Designing a minibinder against a bacterial DUF5329 domain-containing protein

The target sequence: MRWRNILFMVLIVLSSASYAADNRDTMEKEIRHLFDHLQNSSCEFNRNGKWYTAEEAVAHIHHKYQYLLKKGLIDSTEQFIDRAASESSLSGKPYMVRCGASEPIKSSDWFHNELRRFRE

The starting binder, 88 residues long: EEEEEEEEELLLLLELVLGLVSMSRSGDEDYEREKKVIRQAAEEAGNPDQLYILENLLDLADDKSLTAEEAKSKARAAVRKFIKEEKQ

Structure prediction before any mutation:
Amino acid sequence: MRWRNILFMVLIVLSSASYAADNRDTMEKEIRHLFDHLQNSSCEFNRNGKWYTAEEAVAHIHHKYQYLLKKGLIDSTEQFIDRAASESSLSGKPYMVRCGASEPIKSSDWFHNELRRFRE
Amino acid sequence: EEEEEEEEELLLLLELVLGLVSMSRSGDEDYEREKKVIRQAAEEAGNPDQLYILENLLDLADDKSLTAEEAKSKARAAVRKFIKEEKQ
């Protein structure tokens, strides 16, 4: 009886871990795509009034992402965009993106548009 | 103890960034180079907590809408808040 209960509890935990791993695998693929898309862009990113290169923006956002992951605050790609890539943590000012001669748009919109495209 | 060493490292990082704020506002031509050196050192250390707070502090140093005193005050507050939250 104890052995069957232990096996049942282990199977439940393994099923939950497998589902969480599949969900995390999808999220990680999407986030990796978003970083690659940003890295390969010729876009610039505005934080607090200063325009940064795509390379600088990738480094900045990646450091926020690693910290938020450690704290358990990223459970979806949308949360990544909203919490790491959309606004300054201290000022609350939205990040802006400009690509070539185009008018700047919010970084949140830029990333959500690409996520939508990637999922299609 | 380990907690005191981490706090000391964060306070050292703060002091480095306070120097960066002064360099930025005085127009020191070495500002971008020194910022890059500090960022690279933190990246080599690989501590997510230090990198996260560093990114926030560097944004304050870069934000020329803030006076030196405003940027330094916000930097000190951010580090103090971060240390307090990590103890919980």

The target site combines a helical face (H60, H63, K64, Y67, K70, K71), strand residues R47, K50 and Y52, and loops carrying N48 and L90. The binder meets it mainly through its third helix. All structures here are computed, as is every verdict on whether binding rises, falls or holds; nothing is measured. Each trial alters the current lead, initially the starting design, and substitutions always refer to the binder.

How does F82V affect the bound state? It is predicted to be greatly destabilised. F82, in the fourth helix, rests against target Y67, while the valine variant has no reliable pose. Valine is probably too short to replace that aromatic contact.

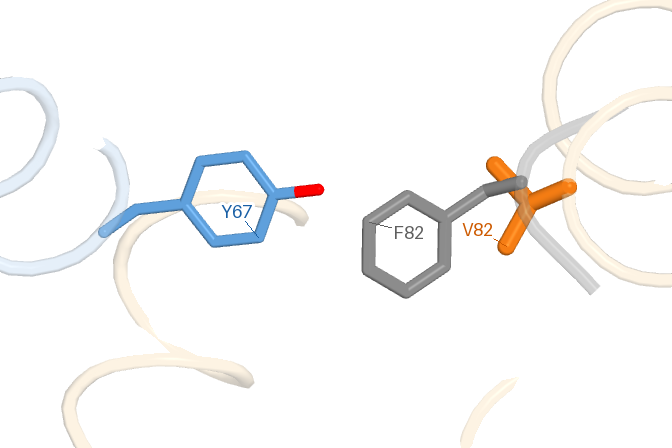
F82V beside target Y67, with the variant laid onto the earlier pose; in close-ups the old side chain is gray, the new one orange and target residues blue. In every panel, a dashed line is a polar contact in that particular model; the text counts only contacts that most of the models share.

What does E44K/E55D/N56E/K81N do to complex formation? It is predicted to favour it strongly, and this becomes the current lead. In the third helix, N56 merely touched target L90, whereas E56 also hydrogen-bonds to target N48, S88 and the S89 backbone. The shorter D55 keeps a hydrogen bond to target H60, gives up H63 and lies against R47. Binder D59 gains hydrogen bonds to target N48 and Y52, though binder E32 loses its salt bridge to target K50. Positions 44 and 81 make no lasting contact. A carboxylate anchoring the target's loop plausibly helps, but no substitution can be credited alone.

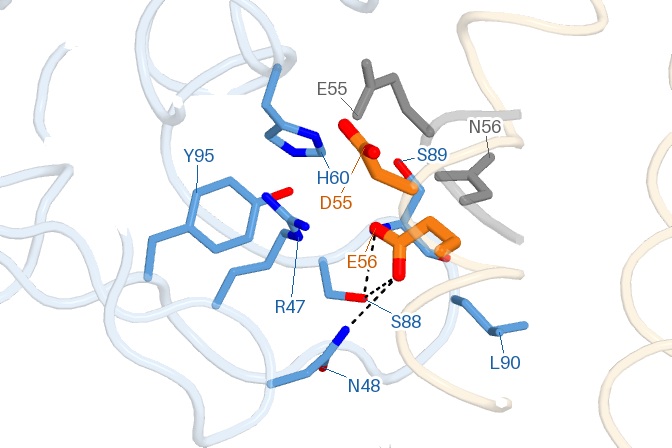
N56E and E55D among target R47, N48, H60, S88, S89, L90 and Y95.

Does E6D/E43K/E56R/L60E improve complementarity at the interface? No, predicted binding worsens sharply, and the binder cannot be placed with confidence. E6 and E43 only grazed target K70 and H63. Arginine at 56 replaces the loop's hydrogen-bond acceptor with a bulky donor, and glutamate at 60 puts charge where leucine met target L90. Either could be responsible.

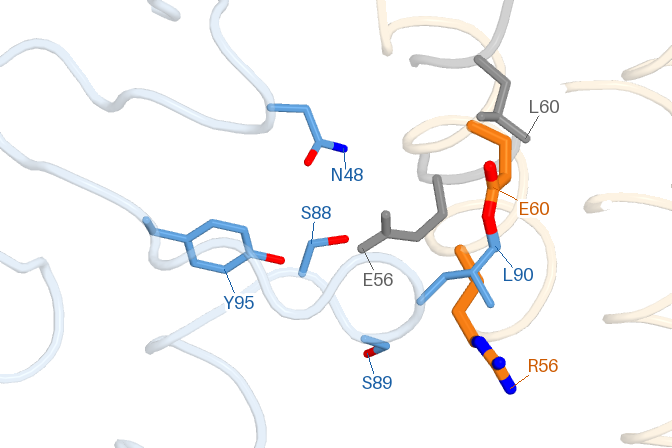
E56R and L60E near target N48, S88, S89, L90 and Y95.

Would the Y52E variant bind less well than the current lead? Yes, far less well by prediction, with no dependable pose. Binder Y52, in the third helix, lies against target K64 and Y67 and hydrogen-bonds to S89. Glutamate might seem to suit the lysine, but it probably cannot replace the ring's broad surface.

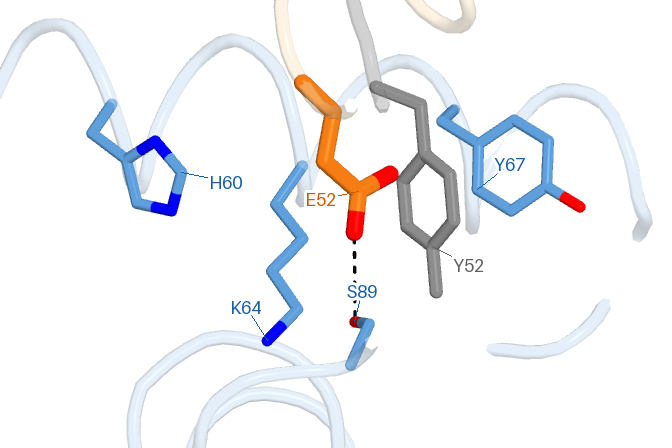
Y52E with target H60, K64, Y67 and S89.

What is the binding outcome of E43S/D55E/F82Y/E86D? Predicted binding is severely impaired, and the pose becomes uncertain. E43 only brushed target H63, but D55 bonded to target H60, F82 met target Y67, and E86 engaged both Y67 and K71 on the target. Shortening residue 86 or adding a hydroxyl at 82 may upset that fit. Glutamate at 55 worked in the starting design, although beside a different residue 56, so the cause stays open.

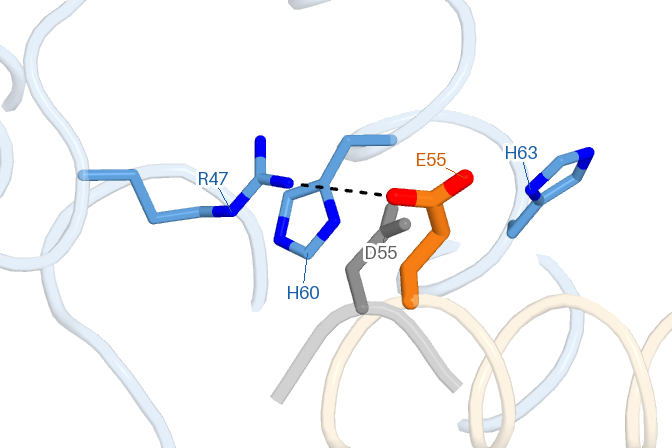
D55E with target R47, H60 and H63.

How would you describe the impact of L51N on the bound state? It is markedly destabilised in the model. Both side chains at this third-helix position touch target H63, but the surroundings shift: binder P48 moves from target K70 to Q66, and binder E56 no longer nestles against target S88. Leucine's nonpolar surface probably seats the helix better than a small amide does.

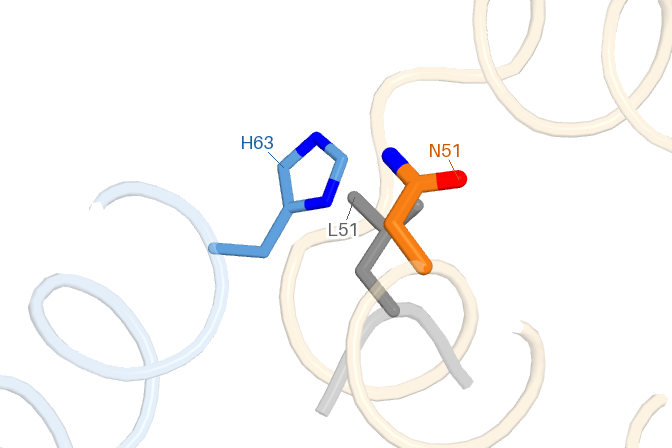
L51N beside target H63.

What should D55S do to complex formation? It is predicted to disfavour it heavily, leaving no trustworthy pose. D55 hydrogen-bonds to target H60 and lies against target R47. Serine likely lacks the reach and negative charge that suit these neighbours.

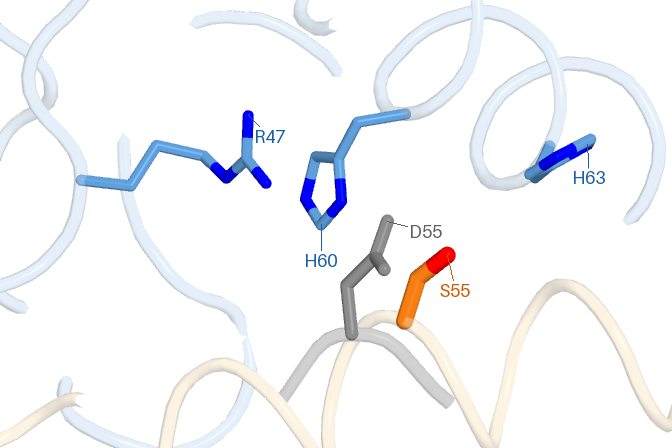
D55S with target R47, H60 and H63.

Does D49A make the interface more complementary? Yes, predicted binding improves, and this is the new current lead. Near the start of the third helix, D49 formed a salt bridge with target K70; alanine instead sits against target Y67. Binder Y52 now reaches target L68 and binder I53 meets target L90, although D55 loses some packing. Closer nonpolar contact seems to be worth more than that salt bridge.

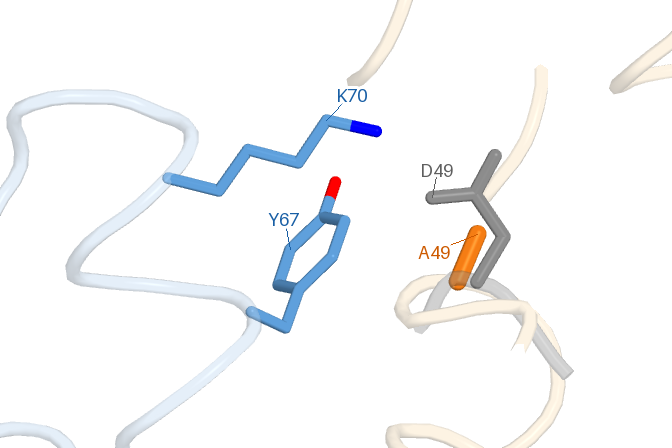
D49A with target Y67 and K70.

Would D55Q/E56S/D59Q/E86W bind less well than the current lead? Yes, it is expected to bind much less well, and no convincing pose emerges. All the replaced residues are acidic. D55 bonded to target H60; E56 to target N48, S88, Y95 and the loop backbone; D59 to target R47, N48 and Y52; and E86 to target Y67 and K71. Stripping these charges from opposite a basic surface probably explains the loss, though their shares cannot be separated.

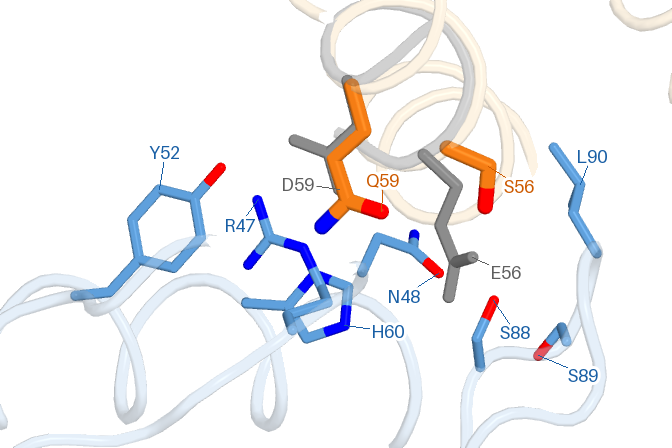
E56S and D59Q, with the variant laid onto the earlier pose, among target R47, N48, Y52, H60 and S88 to L90.

How does binding fare with D28S/P48L/R80E/F82I? It is predicted to be badly impaired. Positions 28 and 80 have no steady contact before or after. P48 lay against target Y67 and K70, but leucine holds neither, and I82 leaves target Y67 and only skims L90. Binder Y52 also loses target L68 and S89. Reduced cover of Y67 is a plausible cause, consistent with F82V.

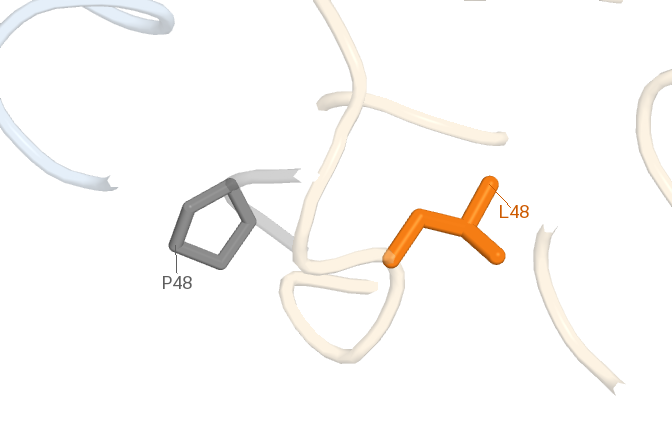
P48L, with the old binder laid onto the new pose and no target residue near enough to draw.

What is the impact of E85I on the bound state? It is predicted to be essentially unaltered. Despite neighbouring E86 in the fourth helix, neither side chain steadily touches the target. Small contact shifts elsewhere bring no net benefit, and the current lead stays.

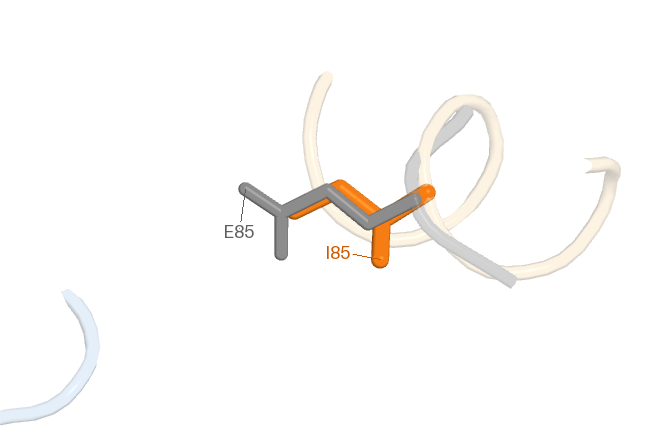
E85I, with no target residue near enough to draw.

What is the forecast for complex formation with V17I? It should be about unaffected, so the substitution is not kept. Neither residue at this first-helix position makes lasting target contact, leaving the extra carbon little to contribute.

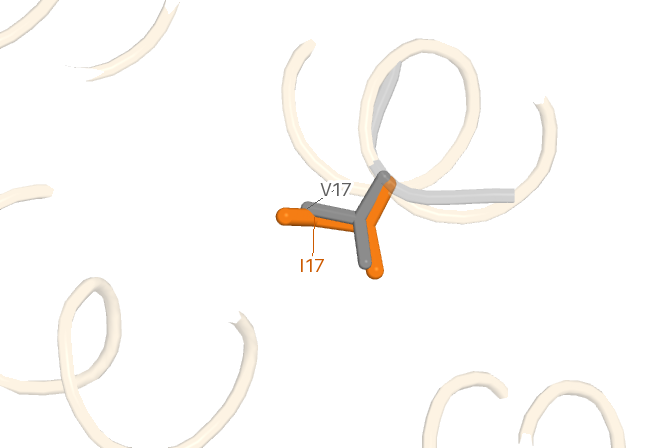
V17I, with no target residue near enough to draw.

Does P48M improve the fit to the target? Yes, modelled binding improves, and it becomes the current lead. Methionine touches target Y67 and K70, just as proline did. Binder D59 settles against target N48, while binder E43 loses a hydrogen bond to target H63. The contacts do not clearly explain the gain; a flexible, unbranched chain may mould better to the ring and the lysine's stalk.

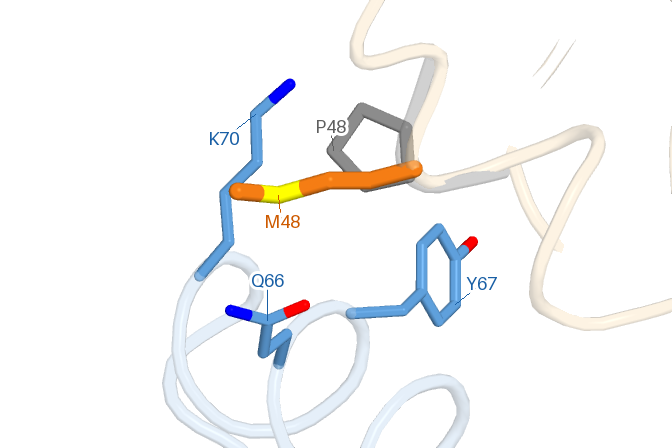
P48M with target Q66, Y67 and K70.

Would the I53L variant bind less well than the current lead? Yes, far less well in the prediction. Both isomers touch target L90, but binder M48 slips from target Y67 and K70 to H63, and binder Y52 loses target L68. Isoleucine's branching may help set how the third helix sits.

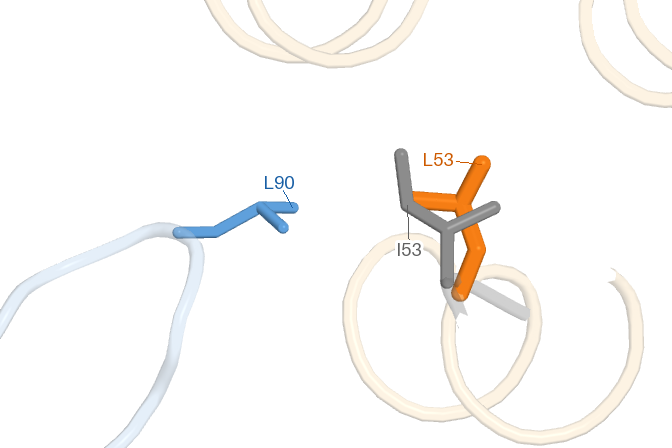
I53L beside target L90.

How would you characterise binding after E5R? Predicted binding is practically unchanged, and the current lead stands. This first-helix position has no steady target contact with either charge.

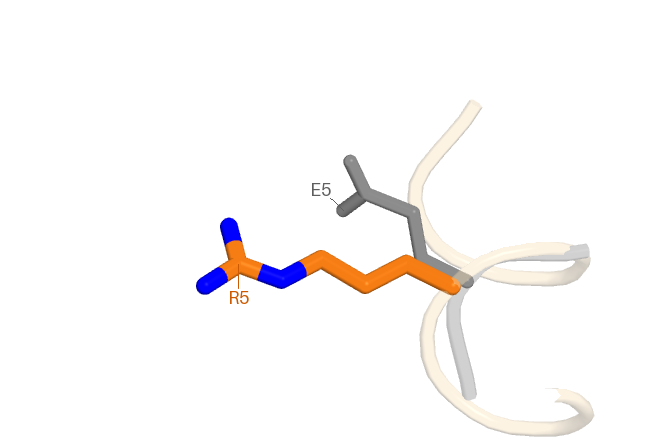
E5R, with no target residue near enough to draw.

How does the bound state respond to E8R? It is computed to be much the same, and the substitution is not kept. Neither glutamate nor arginine here in the first helix engages the target.

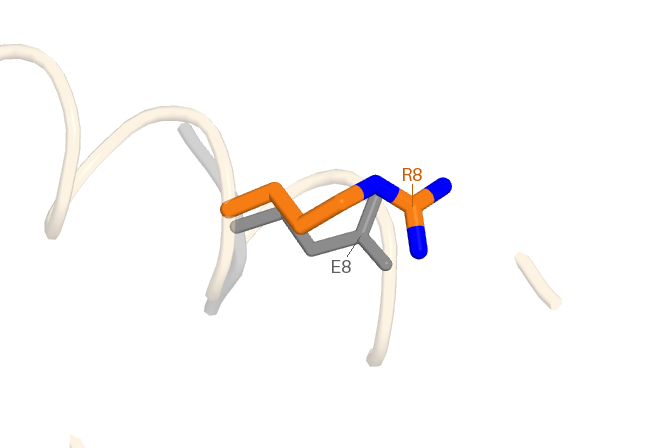
E8R, with no target residue near enough to draw.

The best design overall carries E44K/P48M/D49A/E55D/N56E/K81N. It has a confidently modelled interface and is predicted to bind far better than the starting design.

Its sequence: EEEEEEEEELLLLLELVLGLVSMSRSGDEDYEREKKVIRQAAEKAGNMAQLYILDELLDLADDKSLTAEEAKSKARAAVRNFIKEEKQ

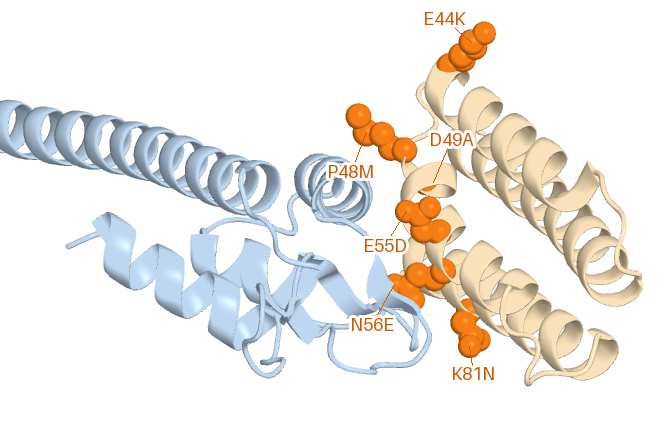
The final complex, with the target pale blue, the binder pale orange and side chains that differ from the start as orange spheres.

What does this target want from a binder? The predictions favour nonpolar and aromatic cover of its helical face: binder M48, a small A49, Y52 and F82 around target Y67, with binder L51 against target H63. Target L90 is best met by hydrophobic side chains, notably binder I53, along with A78. Beside these, the predictions favour acids: binder D55 for target H60, E56 for the target's S88 to L90 loop and Y95, D59 for target R47, N48 and Y52, and D62 for target K50. Binder E86 adds a hydrogen bond to target Y67.

They argue against shrinking the aromatics at binder positions 52 and 82, making 51 polar, swapping isoleucine for leucine at 53, or stripping the acidic cluster. Not every salt bridge is worth keeping, as position 49 shows, and the single substitutions away from the interface, at 5, 8, 17 and 85, offer no predicted gain.